Supplementary Note: Computed single and paired edits to a nanobody against the sulfur reduction protein DsrE

The target was the sulfur reduction protein DsrE from candidate division NC10 bacterium, possibly one domain of it. The structures and the binding outcomes described here were all computed by a predictive model, and none was measured.

Target sequence: MGKQVTVLIRRPPLNSDKAAEGLRVAVGYTLAAGQRVTACFVGDGVYAAGPLQPAVVGAPELEKHLTTLKELGHRLVGDASAVRERPGLTLRPEVELLEPAEILDLLTVSDLVVPF

Starting nanobody, with each chain numbered sequentially: DVQLVESGGGLVQAGGSLRVSCAASGRSFSKYAFGWFRQAPGKEREFVAAISWVSGRTYYADSVKGRFTISRDSAKNTVYLQMNSLKPEDTAVYYCAADRFVSPSRASNPEYWKYWGQGTQVTVSS

Computed backbone of the complex, before any changes:
């Protein structure tokens, strides 16, 4: 029963609600007993794991889902290399920064990877 | 799920060596990272060493680096901690831990390890 599900967030929150949709789906996976869920932010998806600009459509919903995953004890991880490439970006403190090799390890041991 | 059983603890003189073992049972042993923690009386549980299955990377607490070696034998579903040059301050109950994924930067935090054994006592005499 202990499935490991990784929802991979690759798209930025601006100009699309795909990051919010991915996080909503991640929350949905937490409803099944024994699921361990990770939201993993890579590429431009790392912008969804930092402070949101006022113009971001769906920002309150996205922030609600981040809070829900944290409160339920699920994991939020971000690509440290992607953050280093984006000057001025600082991720939320609840997001673990992983190097690309660690992200590969995470994806490899996951039972399911759902990209957005 | 995985169940963990430690063995191999005992009494050893300072400067000596001891190997403790952690037998892991359950499905998907190959998908787990493994770690060793220890707890001396009156102290908090302290990280000792970890090994990632996927990358095979090993990590050690500074206090044991160079003296202890973590390894695994996937044919036997067993994780080992070889402890050399033992000191009285290494006296503790040694716990085996496992989790599907523990990031190297978070390995020292017991909260990130889901499965635990009951521990094995290691006592190092002067």
């Amino acid at each position: 029963m202990g499935k490991q599900v990784t929802v991979l967030i690759r798209r930025p929150p601006l100009n699309s609600d795909k990051a919010a949709e991915g996080l909503r789906v991640a929350v949905g996976y937490t409803l099944a007993a024994g699921q361990r869920v990770t939201a993993c932010f890579v590429g431009d998806g790392v912008y969804a794991a930092g402070p949101l600009q006022p113009a971001v459509v769906g920002a309150p919903e996205l922030e609600k889902h981040l809070t829900t995953l944290k409160e339920l004890g699920h994991r939020l991880v971000g690509d440290a290399s992607a953050v280093r490439e984006r000057p001025g970006l600082t991720l939320r403190p609840e997001v673990e920064l992983l190097e690309p090799a660690e992200i590969l390890d995470l994806l490899t041991v996951s039972d399911l990877v759902v990209p957005f | 799920d995985v169940q963990l059983v430690e063995s191999g603890g005992g009494l050893v003189q300072a400067g000596g060596s001891l190997r403790v073992s952690c037998a892991a049972s359950g499905r998907s042993f190959s998908k787990y990272a493994f770690g060793w923690f220890r707890q001396a009386p009156g102290k908090e549980r302290e990280f000792v060493a970890a090994i990632s299955w996927v990358s095979g990377r090993t990590y050690y607490a500074d206090s044991v680096k160079g003296r202890f070696t973590i390894s695994r034998d996937s044919a036997k579903n067993t994780v080992y901690l070889q402890m050399n040059s033992l000191k009285p301050e290494d006296t503790a109950v040694y716990y085996c831990a496992a989790d599907r994924f523990v990031s190297p930067s978070r390995a020292s935090n017991p909260e990130y390890w889901k499965y635990w054994g009951q521990g094995t006592q290691v006592t190092v005499s002067s």

In trial 1, with R106→I, the association of the binder with the target was predicted to hold about level. The best design so far therefore remained the starting nanobody. R106 lies in CDR3, where it packed against E96 of the target and formed a salt bridge with it. I106 kept the packing on E96 and added contact with the target's R75, but an uncharged side chain cannot form the salt bridge. The added packing may have offset the lost charge pairing.

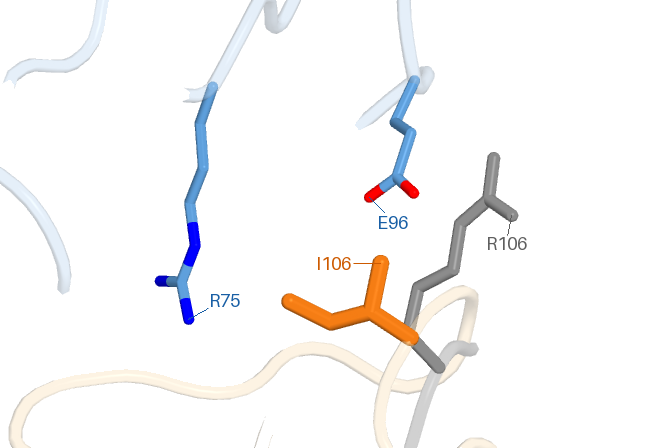
Close-up of R106→I, with the old side chain in gray, the new one in orange, and target residues R75 and E96 in blue. Dashes in these pictures mark polar contacts in a single prediction; some don't hold up in repeat predictions, and the text doesn't count them.

In trial 2, a change was made to the binder at two positions: V54→P in CDR2 and K114→A in CDR3. The predicted outcome for binding was an improvement, and both edits were carried forward. V54 had packed on D105 and T108 of a target helix, and P54 did the same. K114 had sat near the target's R36, a residue of like charge, and A114 made only slight contact there. Removing that repulsion may have helped, but the edits were made together and the gain cannot be assigned to either one.

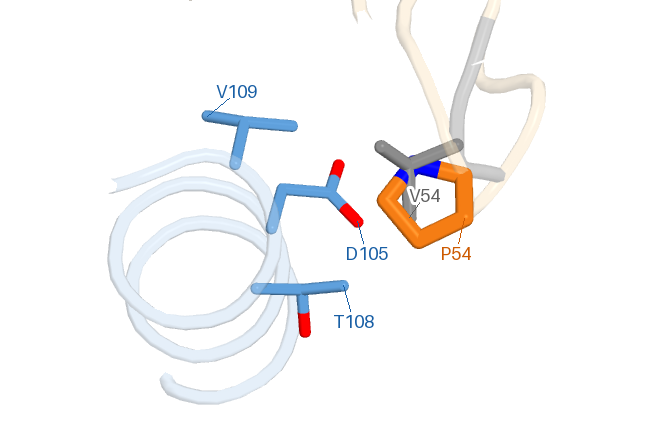
Close-up of V54→P, showing the old and new side chains near target residues D105, T108 and V109.

In trial 3, it was through S55→P that the binder was modified, and its predicted affinity for the target fell by a wide margin. The edit was not kept. S55, in CDR2, had hydrogen-bonded to the target's D105 through both its backbone and its side chain. The model could not place P55 with confidence, so its new contacts cannot be read. Proline has no polar side-chain group, so at least the side-chain hydrogen bond could not have survived, which probably accounts for part of the loss.

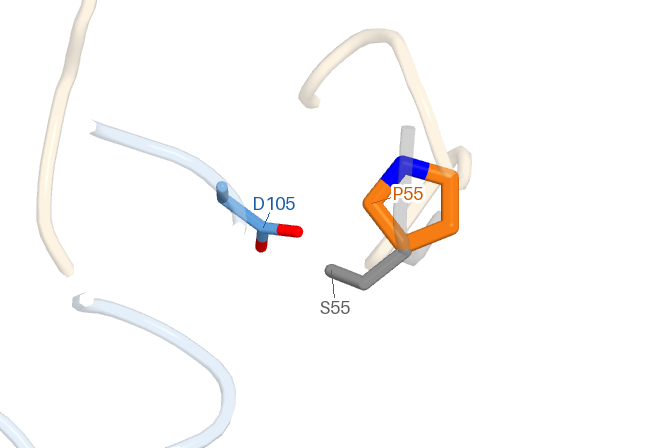
Close-up of S55→P, showing the old and new side chains near target residue D105.

In trial 4, the sequence containing P104→R was predicted to bind the target more tightly, and it became the best design so far. P104, in CDR3, had packed on the target's E102. In its place, R104 formed a hydrogen bond to E102 through its backbone. Placing a positive side chain close to an acidic residue may also have been favorable, although no salt bridge was seen.

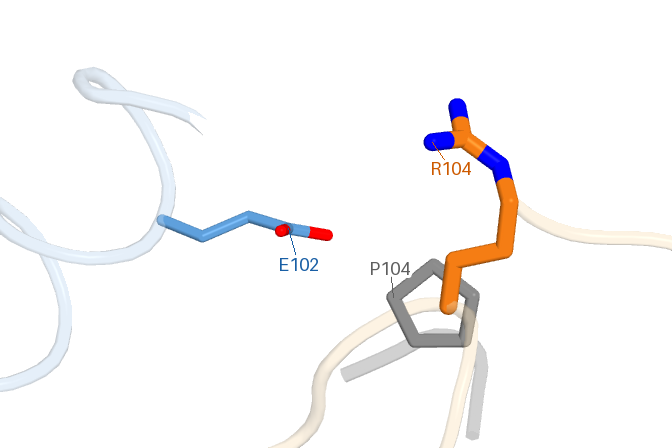
Close-up of P104→R, showing the old and new side chains near target residue E102.

In trial 5, with W53→V in CDR2 and F101→W in CDR3, the association of the binder with the target was predicted to deteriorate, and the best design so far was left as it was. W53 had touched D105 and V109 only lightly, and V53 made no steady contact. F101 had packed on R75, L98, E102, D105 and L106 of the target, whereas W101 reached only L98, L106 and V109. Nearby, P54 lost its packing on D105 and T108, and S55 lost its backbone hydrogen bond to D105. The larger aromatic ring may have fitted less well, but the paired edits leave the cause open.

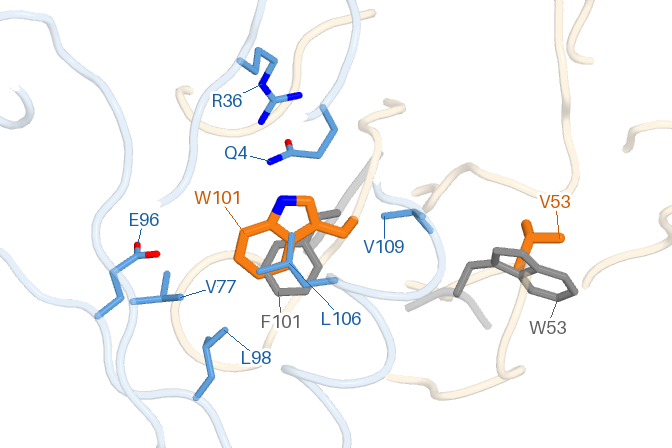
Close-up of W53→V and F101→W, showing the old and new side chains near target residues including E96, L98, L106 and V109.

In trial 6, a change was made to the binder: E111→K, in CDR3. The predicted outcome for binding was an improvement, and the edit was carried forward. The contacts do not explain it. Neither E111 nor K111 had a steady contact with the target, and two contacts elsewhere disappeared: a hydrogen bond from Y59 to E102 and packing of R100 on Q4. The edit did reverse a charge, but any longer-range effect of that is conjecture.

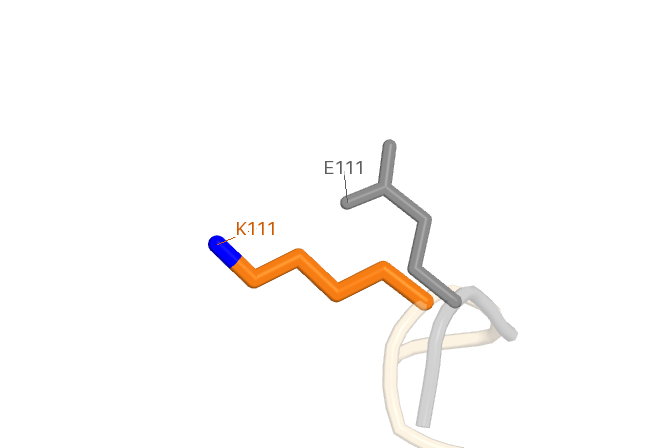
Close-up of E111→K, showing the old and new side chains, with no target residue close enough to be drawn.

In trial 7, it was through W53→K and F101→W that the binder was modified, and its predicted affinity for the target fell steeply. Neither edit was kept. K53 packed on the target's V109, a nonpolar partner that offers a charged side chain little. W101 kept most of the packing F101 had made, added V109, and hydrogen-bonded to the backbone of E102. The contact list thus looked no poorer than before, and it does not account for so large a loss.

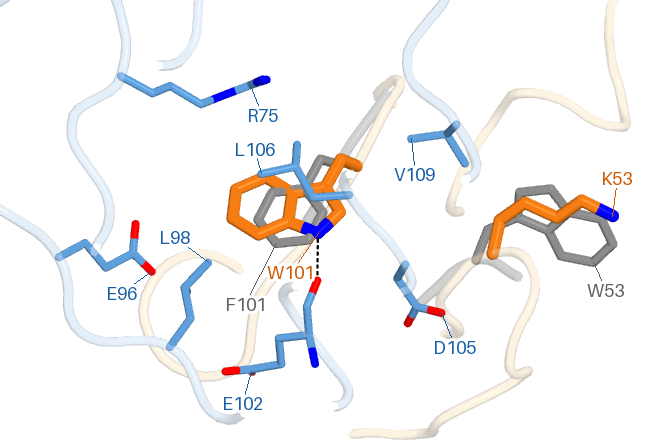
Close-up of W53→K and F101→W, showing the old and new side chains near target residues including R75, L98, E102, L106 and V109.

In trial 8, the sequence containing P54→K, in CDR2, and D99→S, in CDR3, was predicted to bind the target more loosely, so the best design so far stood. K54 still packed on T108 but no longer on D105, and S55 lost its backbone hydrogen bond to D105. D99 had formed a salt bridge with the target's R36; S99, which carries no charge, made no steady contact. R57 gained a hydrogen bond to the backbone of A101. The missing salt bridge is a plausible contributor, though the two edits cannot be separated.

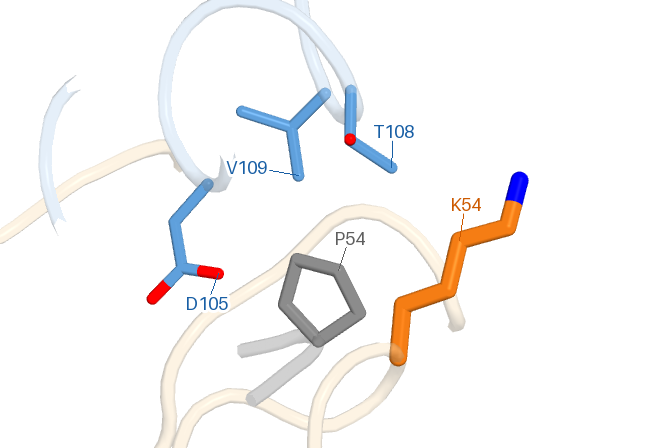
Close-up of P54→K, showing the old and new side chains near target residues D105, T108 and V109.

In trial 9, with Y32→L in CDR1 and W53→N in CDR2, the association of the binder with the target was predicted to improve, and both edits were carried forward. Y32 had made no steady contact, whereas L32 packed on M1 at the start of the target chain. S28, K31 and R100 also came to pack on M1. N53 touched D105 and V109 as lightly as W53 had. R106 lost its salt bridge with E96. Nonpolar contact between leucine and methionine may have helped, but the share owed to each edit is unknown.

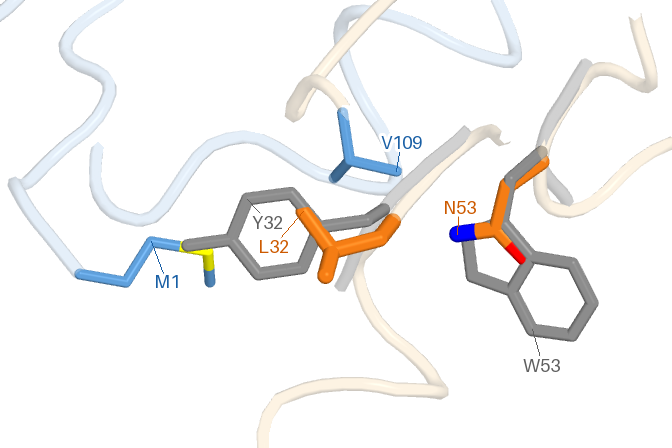
Close-up of Y32→L and W53→N, showing the old and new side chains near target residues M1 and V109.

In trial 10, a change was made to the binder: K31→I in CDR1 and P54→D in CDR2. The predicted outcome for binding was a decline, and neither edit was kept. K31 had packed on M1 and formed a salt bridge with the target's D111; I31 packed on V109 instead and could not pair with a charge. D54 lost the packing on D105 and T108, and the backbone hydrogen bond from S55 to D105 went too. A negative side chain introduced near the acidic D105 was probably unfavorable, as was losing the lysine's charge, but the trial does not separate them.

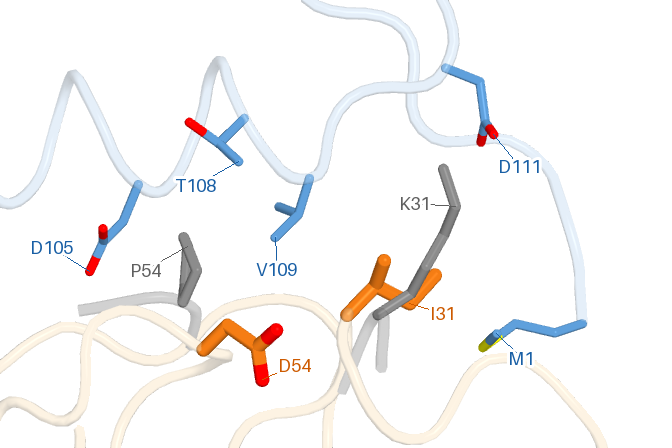
Close-up of K31→I and P54→D, showing the old and new side chains near target residues M1, D105, T108, V109 and D111.

In trial 11, it was through P54→N alone that the binder was modified, and its predicted affinity for the target fell. The edit was not kept. N54 made no steady contact where P54 had packed on D105 and T108, and S55 again lost its backbone hydrogen bond to D105. K31 and L32 also stopped packing on M1. N53 picked up packing on D105 and V109, and R106 regained its salt bridge with E96, but these gains did not compensate. A small polar side chain seems a poor substitute for proline's nonpolar contact here.

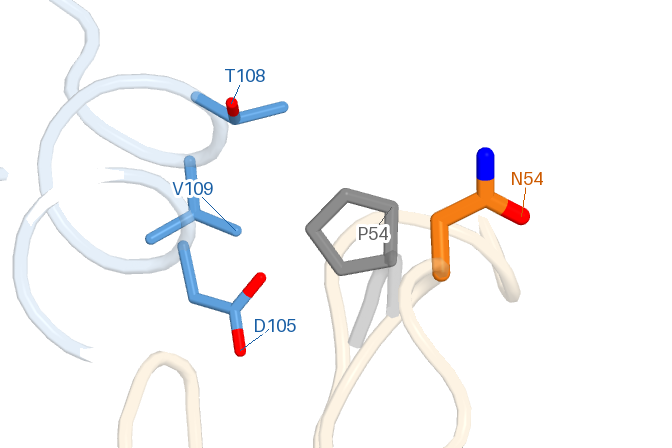
Close-up of P54→N, showing the old and new side chains near target residues D105, T108 and V109.

In trial 12, the sequence containing F101→L and Y112→L, both in CDR3, was predicted to bind the target more loosely, and the best design so far was unchanged. L101 kept its backbone hydrogen bond to R75 and its packing on R75, L98 and L106, but lost E102 and D105. L112 still packed on R75, as Y112 had. S105 lost its hydrogen bond to E96. Leucine is nonpolar but lacks an aromatic ring, which may explain the narrower reach at position 101.

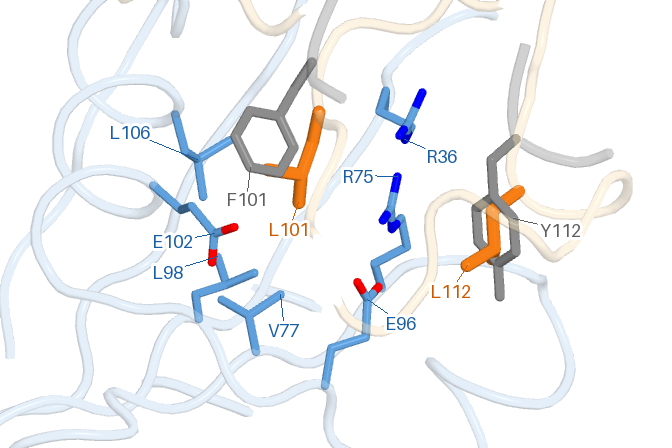
Close-up of F101→L and Y112→L, showing the old and new side chains near target residues including R75, L98, E102 and L106.

In trial 13, with R57→Q, the association of the binder with the target was predicted to hold about level, and the edit was not carried forward. R57, in CDR2, had formed a salt bridge with D105. Q57, polar but uncharged, only brushed A101, E102 and D105. This salt bridge therefore appears to have contributed little to the predicted binding.

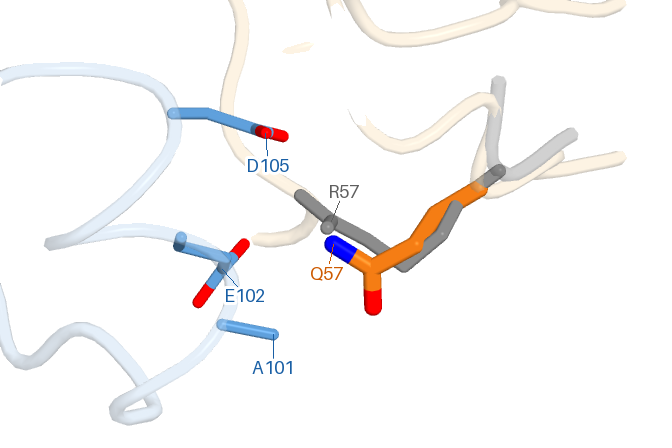
Close-up of R57→Q, showing the old and new side chains near target residues A101, E102 and D105.

In trial 14, a change was made to the binder: S28→D in CDR1 and Y112→N in CDR3. The predicted outcome for binding was a decline, and neither edit was kept. D28 packed on M1 just as S28 had. N112 lost the packing Y112 had made on R75, F101 let go of R75 as well, and Y115 no longer packed on M1. R106 regained its salt bridge with E96 but now also sat near R75, a like charge. Loss of the aromatic side chain at 112 is a likely factor, not an isolated one.

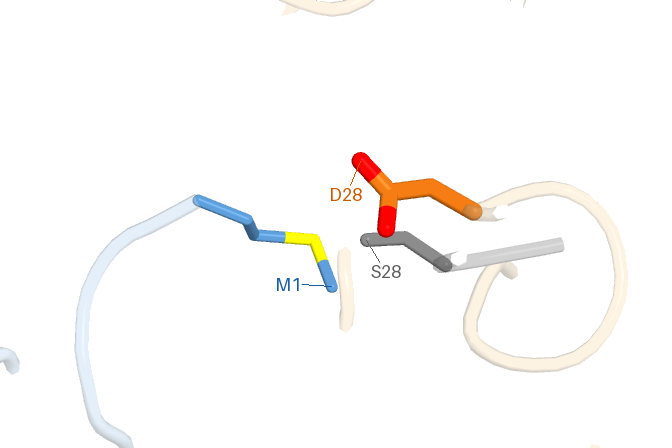
Close-up of S28→D, showing the old and new side chains near target residue M1.

In trial 15, it was through S105→K that the binder was modified, and its predicted affinity for the target fell, so the edit was dropped. S105, in CDR3, had hydrogen-bonded to E96, while K105 made only slight contact with it. Y112 lost its packing on R75, and R106 again formed a salt bridge with E96 while lying close to R75. Opposite charge alone evidently did not secure a good contact, and the larger side chain may have disturbed its neighbors.

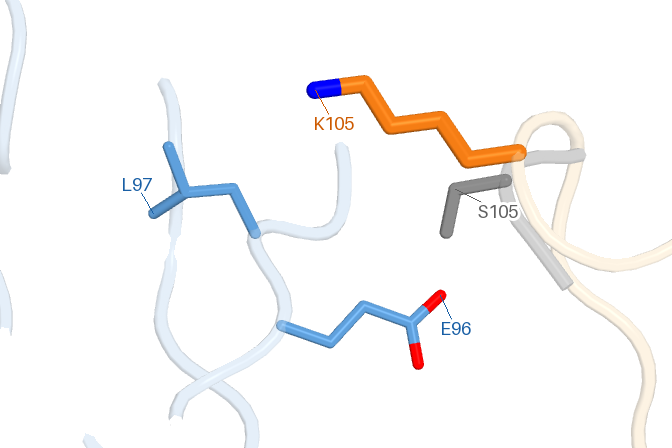
Close-up of S105→K, showing the old and new side chains near target residues E96 and L97.

In trial 16, the sequence containing F101→V and Y112→S was predicted to bind the target far more loosely, and neither edit was kept. V101 packed only on L106, having lost R75, L98, E102 and D105. S112 formed a backbone hydrogen bond to R75 in place of the tyrosine's packing. R100 no longer packed on V109, and S105 lost its hydrogen bond to E96. Two aromatic side chains had been replaced by much smaller ones, which probably left the contact surface thin.

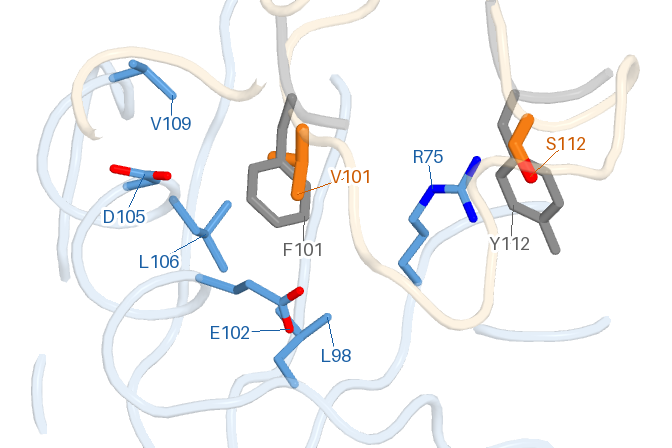
Close-up of F101→V and Y112→S, showing the old and new side chains near target residues including R75, L98, E102, D105 and L106.

The overall best was the design from trial 9, which carried V54→P, K114→A, P104→R, E111→K, Y32→L and W53→N. It was predicted to bind far better than the starting nanobody, and its interface was modelled with confidence.

Final sequence: DVQLVESGGGLVQAGGSLRVSCAASGRSFSKLAFGWFRQAPGKEREFVAAISNPSGRTYYADSVKGRFTISRDSAKNTVYLQMNSLKPEDTAVYYCAADRFVSRSRASNPKYWAYWGQGTQVTVSS

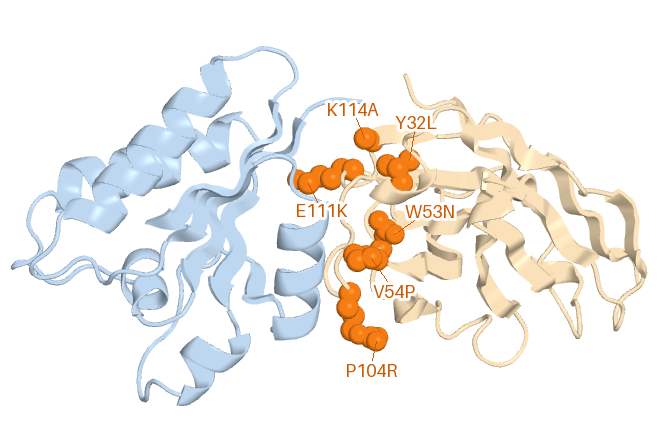
The whole final complex, with the target in pale blue, the binder in pale orange, and the side chains that differ from the start as orange spheres.

The predictions favor a binder that covers the target's helical residues E102, D105 and L106 together with the neighboring strand residues R75, E96 and L98. F101 sits at the center of this contact. Tryptophan, leucine and valine there all accompanied declines, always alongside a second edit, so phenylalanine is favored but not proven essential. Y112 is best left aromatic, with the same reservation. In CDR2, position 54 wants proline: asparagine alone was worse, and lysine and aspartate fared no better in pairs. S55 should stay, since proline there was strongly disfavored. S105 suits its place beside E96 better than lysine does.

Charge needs more care. K31 and R100 pair with D111, and D99 pairs with R36; edits that removed K31 or D99 went with declines, though never alone, and R100 was not tested. By contrast, the charges of R57 and R106 looked dispensable. Arginine at 104 was favored beside E102, and lysine at 111 helped for reasons the contacts do not show. A leucine at 32 that can meet M1 is worth keeping, although its benefit was never separated from that of N53. What the predictions advise against is shrinking the aromatic contacts in CDR3, placing a negative charge near D105, or counting a new salt bridge as a gain without checking what was lost around it.